The target is the global nitrogen transcriptional regulator from Compsopogonales, possibly a single domain of it: MYYNHFSLPVDWSVLVHDLNCMSETIVINKGDIILLNNSSLVYINLQGIVAISKRYLSNKFITLYLLTSANCIFFIDNKVNYYLEGKALTSSKLLVVTFKDFINLRTHYQNILGFELNSLMVKLNYIELFANMLYHKNIRNRLINFFLIMCKNFGLIYSSGIMIDFSISHLDIATIIGASRIMVTRILNELKKNL

The starting binder is a nanobody, numbered sequentially along its chain: QVQLVESGGGLVQAGGSLRLSCAASERIDSLSVMGWFRQAPGKEREFVAAITSGSDKTDYADSVKGRFTISRDNNKNTISLQMNSLKPEDTAVYYCAANLVLFGSYGPDKFRHWGQGTQVTVSS

In silico complex, binder last:
Amino acid sequence: MYYNHFSLPVDWSVLVHDLNCMSETIVINKGDIILLNNSSLVYINLQGIVAISKRYLSNKFITLYLLTSANCIFFIDNKVNYYLEGKALTSSKLLVVTFKDFINLRTHYQNILGFELNSLMVKLNYIELFANMLYHKNIRNRLINFFLIMCKNFGLIYSSGIMIDFSISHLDIATIIGASRIMVTRILNELKKNL
Amino acid sequence: QVQLVESGGGLVQAGGSLRLSCAASERIDSLSVMGWFRQAPGKEREFVAAITSGSDKTDYADSVKGRFTISRDNNKNTISLQMNSLKPEDTAVYYCAANLVLFGSYGPDKFRHWGQGTQVTVSS
Repeated sequence: MYYNHFSLPVDWSVLVHDLNCMSETIVINKGDIILLNNSSLVYINLQGIVAISKRYLSNKFITLYLLTSANCIFFIDNKVNYYLEGKALTSSKLLVVTFKDFINLRTHYQNILGFELNSLMVKLNYIELFANMLYHKNIRNRLINFFLIMCKNFGLIYSSGIMIDFSISHLDIATIIGASRIMVTRILNELKKNL
Repeated sequence: QVQLVESGGGLVQAGGSLRLSCAASERIDSLSVMGWFRQAPGKEREFVAAITSGSDKTDYADSVKGRFTISRDNNKNTISLQMNSLKPEDTAVYYCAANLVLFGSYGPDKFRHWGQGTQVTVSS
């Protein structure tokens, strides 16, 4: 059996129907936030890009990775000090299934384990990339590194260069790189002037 | 797929109390959020109160804070809304609502599952 590295291996709508799973398909608009603090659920991203962040009760905040299409997230409830939240960077569609029903899906469809492992690998790669980005003390260097990550993962090659086919707000960029929106806007304007 | 049934509405004099109850067809620990909305004649549905699964965090509309209390009973698979110090302005149809996913806000568009509603009338 072969796994596609970033592809969805199954038709989820057929599988959840066949096993009568308790599930919902939700659409989250760009900028919408979902709170990922229910360990009884599994979130499967069918379409779009969702930034997954850890928010502490102290209101400290760190973006860990991007949940992309054909990937899922489990939340293991460690509810005392923090919770996870997802912010849609693009219009996104999620399939939400109870954890108990997801385990049942796994026992009936073994290629789902490959999907889970691939989702974990993608998550670890993003966490590593974002850790490397945040190691830079200079906010300008963090911003440049962020764009390199985005171009590598979402860039489309054109004769004029590489283009990312969705827009991301200055506030979302600032949140991801741990900077103020005003500083991000200033640096972006400086970069535009040098072109 | 999730059925919600409200009970406990009725007629009460201003300053009185009522307790609403909502029973769910699925285990409420699987629903990330449950809550209450209300709709007065000619007005849009408005948020009243919510309770989250796991943490039992509660949130209230400013107009009902200190007077209304939402609670959960996992054994009976219900949520309740204790309404004290009722005012004529509280007159509305009260709806139980739930969602599998918790959003960062409590608009009616953030809830997939709804009860049929129960009338609460507060006479002056």

All structures and binding outcomes here are computed by a model, and none is measured.

What happens with R112P, in the binder's CDR3? The variant is predicted to bind worse. R112 rests against target E24 and hydrogen-bonds to the backbone of T25. Proline cannot supply that side-chain bond and also constrains the loop, though the variant has no reliable pose to show which matters.

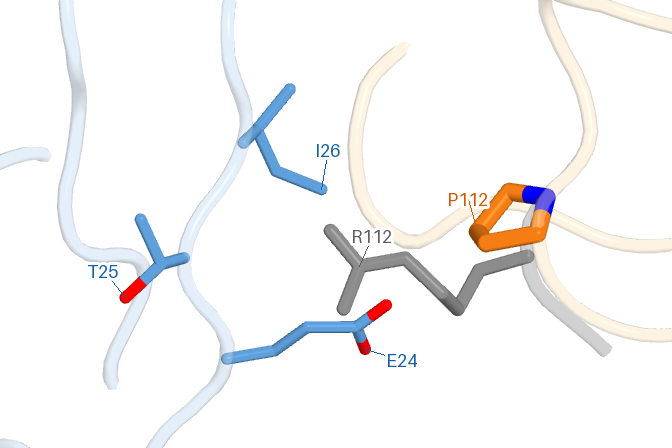
R112P beside target E24, T25 and I26, with the old side chain gray, the new one orange and the target blue. Only one of the repeated predictions is pictured each time, with dashes for its possible hydrogen bonds; the text counts only contacts that most of the models share.

How does L31S fare in CDR1? It is less likely to bind, by the model. L31 only grazes target M22 and N38, so its contacts hardly explain the loss, and the variant's placement is uncertain. Perhaps leucine supports the loop's shape.

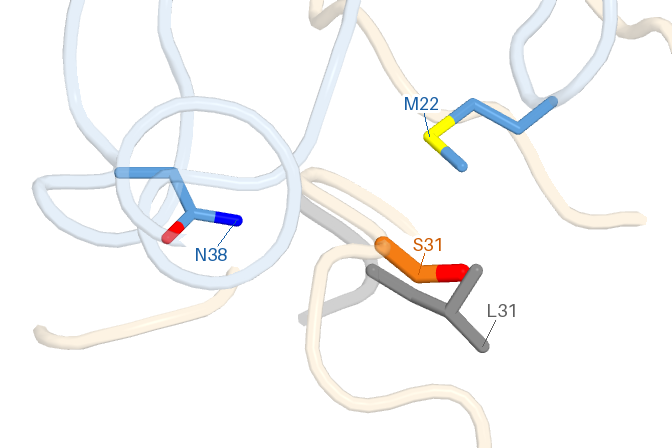
L31S near target M22 and N38.

What about F103L, in CDR3? The calculation strongly disfavors it. F103 lies against target I28 and I34, nonpolar side chains on two strands. The model cannot place the variant with confidence, but leucine may lack the breadth to cover this patch.

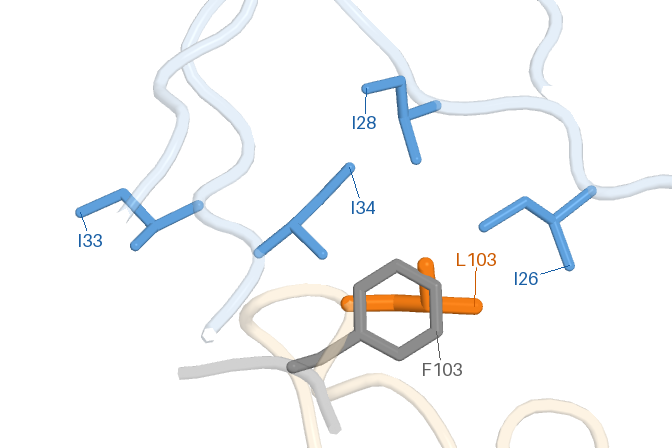
F103L with target I26, I28, I33 and I34.

What does S32Q do in CDR1? It is predicted to bind much worse. The binder's S32 hydrogen-bonds to N38 in a target loop. Glutamine is also polar, but its longer reach may not suit a partner so close. No dependable pose is available to check this.

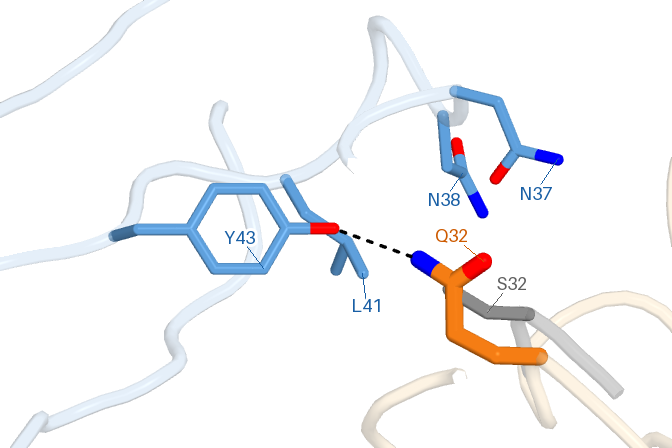
S32Q with target N37, N38, L41 and Y43.

And L100M, in CDR3? The predicted effect is strongly negative. L100 sits against target S23, E24, L41 and V96, a mix of polar and nonpolar residues. Methionine is a similarly hydrophobic replacement, yet the binder's position becomes uncertain, and the contacts leave so large a loss unexplained.

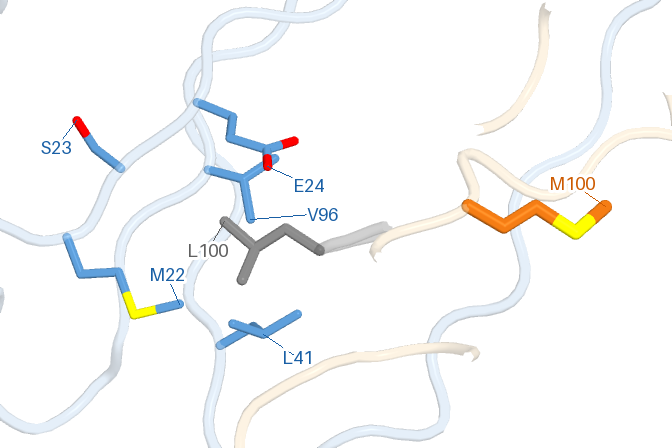
L100M, overlaid on the earlier design's pose, with target M22, S23, E24, L41 and V96.

Where does L102Q, also in CDR3, lead? It is predicted to bind better and becomes the working design. L102 packs against target L35 and shares a backbone hydrogen bond with it. Glutamine keeps both contacts and adds a hydrogen bond to target N37. Its polar tip probably suits this spot, where a strand gives way to a loop.

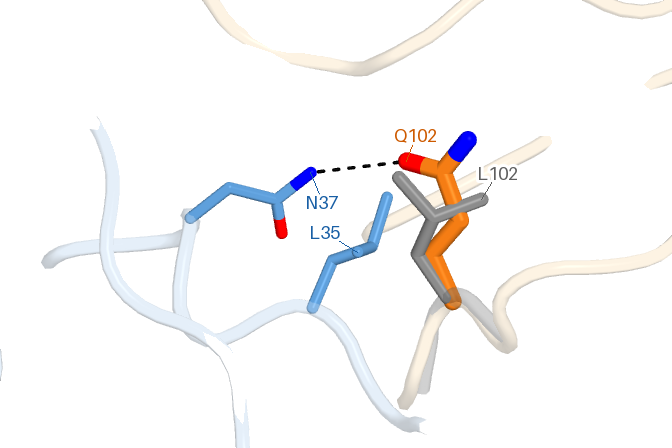
L102Q with target L35 and N37.

With Q102 in place, what comes of N99S in CDR3? The calculation disfavors it. N99 only brushes target E24, whereas serine hydrogen-bonds to it, as does the backbone of binder L100. However, binder R112 loses the salt bridge it makes with E24 in the working design. New hydrogen bonds evidently need not add up to a better interface.

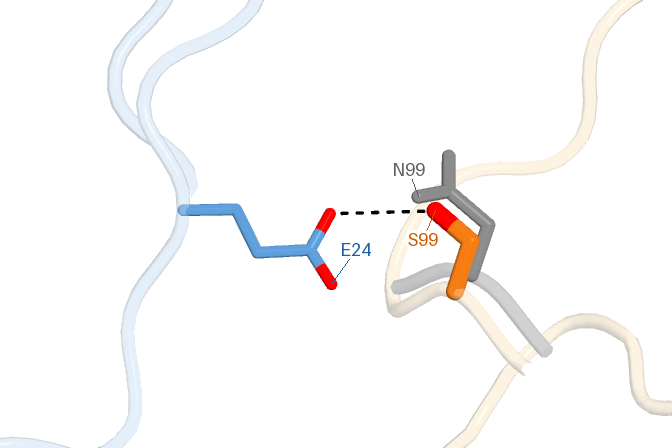
N99S beside target E24.

How does the model judge F103Y? This variant is less likely to bind. In the working design, F103 contacts target I26 and I34. Tyrosine contacts I28 and I34 instead, and binder V101 loses its packing against target Y43. The added hydroxyl may shift the ring on this nonpolar patch and disturb nearby packing.

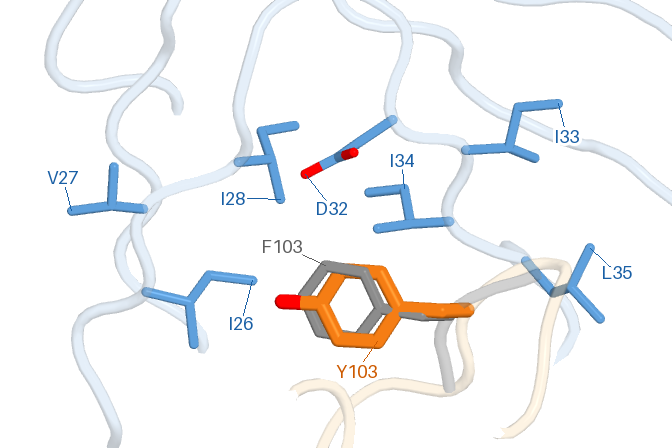
F103Y with target residues including I26, I28 and I34.

What follows from R112M? Predicted binding is about the same, and the working design keeps arginine. Its packing and salt bridge with target E24 give way to faint methionine contacts with E24 and I26. The bridge therefore seems dispensable, which suggests that proline's earlier cost came from its shape or rigidity. It also cautions against blaming the N99S result on that bridge alone.

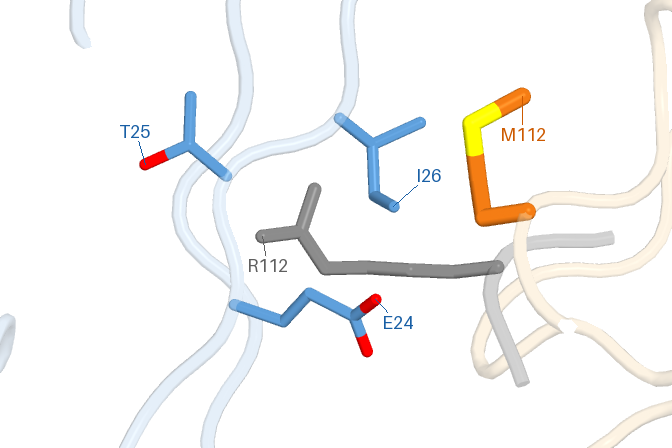
R112M with target E24, T25 and I26.

What is the effect of G104S, in CDR3? The predicted effect is positive, and S104 joins Q102 in the working design. Glycine offers only a backbone hydrogen bond to target I33. Serine preserves it and also packs against I33. That added contact, and perhaps a less flexible backbone, may explain the gain.

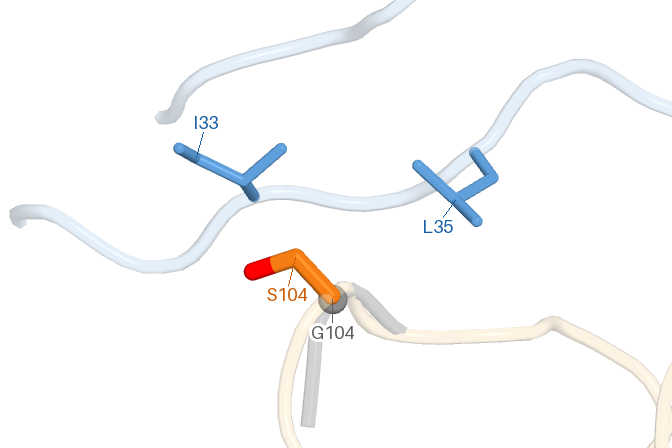
G104S with target I33 and L35.

How does L100R turn out? It is favored by the calculation and is carried forward with Q102 and S104. Leucine here contacts target S23, E24 and V96. Arginine gives up S23, retains the other two and forms a salt bridge with E24, while binder S30 loses its contacts with target M22 and N38. Arginine's hydrocarbon stem and charged tip plausibly match this mixed surface, offering a charge pairing that methionine cannot.

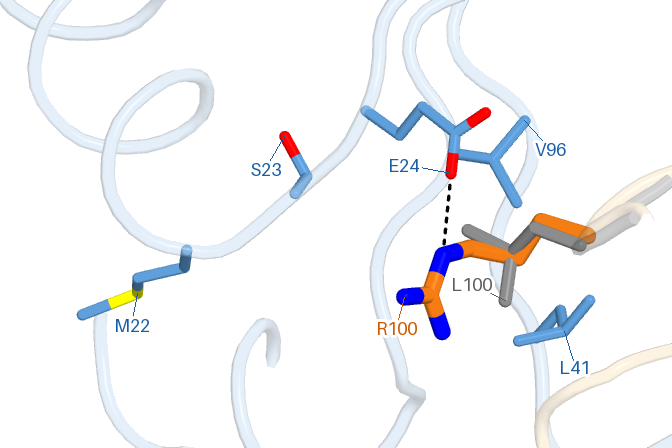
L100R with target M22, S23, E24, L41 and V96.

What does the model make of F103V? It is predicted to bind much worse. F103 now spans target I26, I28, D32 and I34, and the valine variant yields no trustworthy pose. Taken with leucine and tyrosine, this suggests that the site prefers a broad aromatic ring without a polar tip.

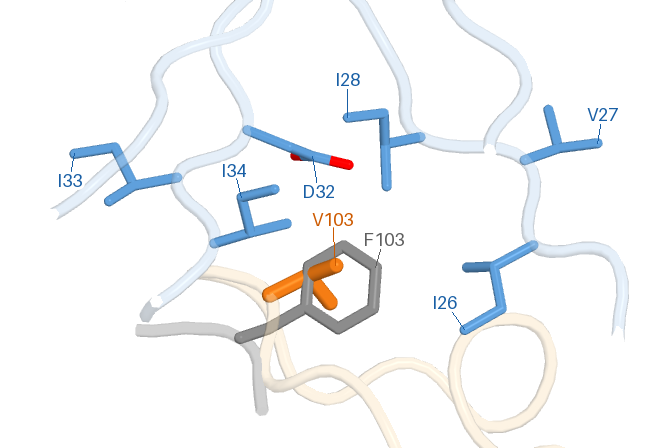
F103V with target residues including I26, I28, D32 and I34.

And S32P? The predicted effect is negative. Serine's hydrogen bond to target N38 is replaced by proline packing against N38 and L41. Elsewhere, binder S53 gains a hydrogen bond to target N38, the backbone of binder R100 gains one to target Y43, and binder V101 trades target V96 for I26. These gains apparently do not compensate. As with glutamine, the result points to a need for a small polar side chain.

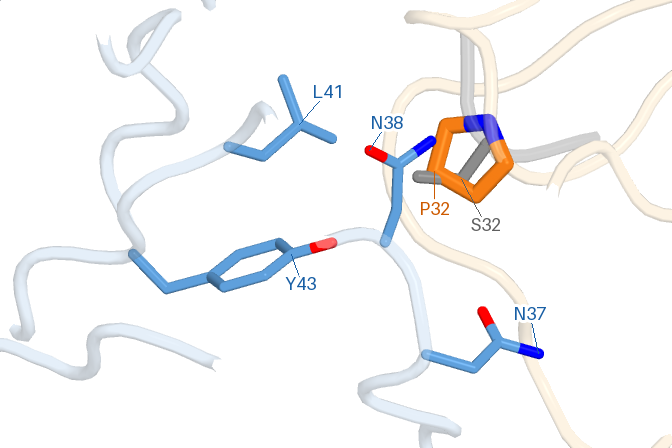
S32P with target N37, N38, L41 and Y43.

What happens with S104L? Predicted binding is essentially unchanged, so serine stays. Leucine makes the same backbone hydrogen bond and likewise packs against target I33. Having a side chain here seems to help, while extra bulk adds nothing evident.

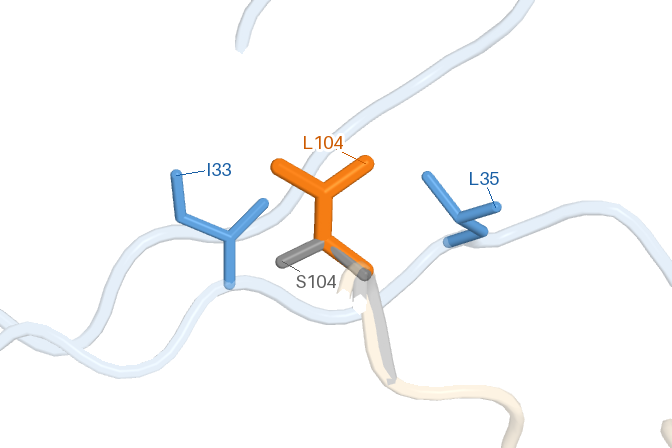
S104L with target I33 and L35.

How does N99Y compare? It is less likely to bind, by the model. Tyrosine packs against target E24 and I26, which asparagine only skims. But binder R100 loses its packing on target E24, binder F103 loses target I26, and binder V101 swaps target V96 for I26. The ring may crowd its neighbors. Since serine is also disfavored, asparagine may serve mainly to keep those neighbors well arranged.

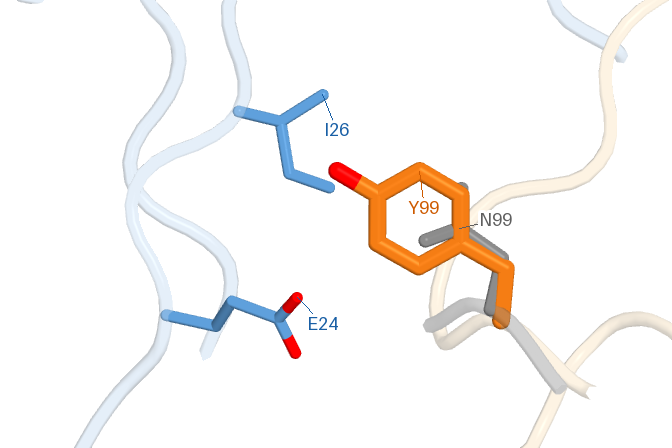
N99Y with target E24 and I26.

The best design overall carries L100R+L102Q+G104S. It is predicted to bind far better than the starting nanobody, and its interface is modelled with confidence: QVQLVESGGGLVQAGGSLRLSCAASERIDSLSVMGWFRQAPGKEREFVAAITSGSDKTDYADSVKGRFTISRDNNKNTISLQMNSLKPEDTAVYYCAANRVQFSSYGPDKFRHWGQGTQVTVSS

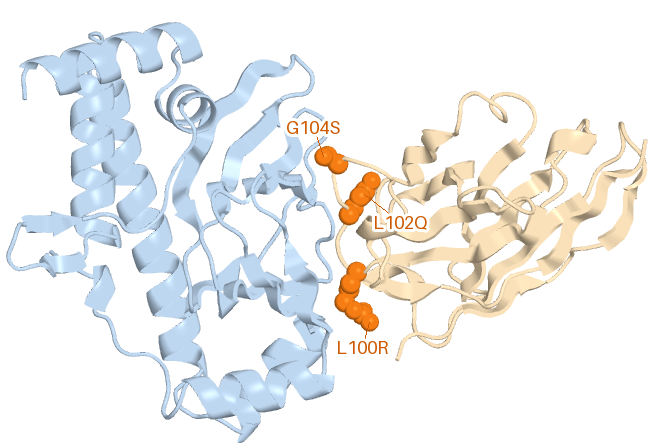
The final complex, with the target pale blue, the binder pale orange and the side chains that differ from the start shown as orange spheres.

What, then, does this target want from a binder? The predictions favor a CDR3 that lies along the target's strand, with backbone hydrogen bonds from binder positions 102 and 104 to target L35 and I33. They favor phenylalanine at 103, covering target I26, I28 and I34, and arginine at 100, reaching both target V96 and the charge of E24. Glutamine suits 102, where it can bond to target N37, and either serine or leucine serves at 104. In CDR1, they favor serine at 32, bonded to target N38. Binder V101 also packs against target I34, Y43 and V96, and binder K110 pairs with target D32, though neither position is tested by substitution.

The predictions argue against shrinking the ring at binder position 103 or adding a hydroxyl to it, and against methionine at 100, glutamine or proline at 32, and proline at 112, where charge itself appears optional. They also favor keeping the binder's L31 and N99, even though both have little direct contact with the target.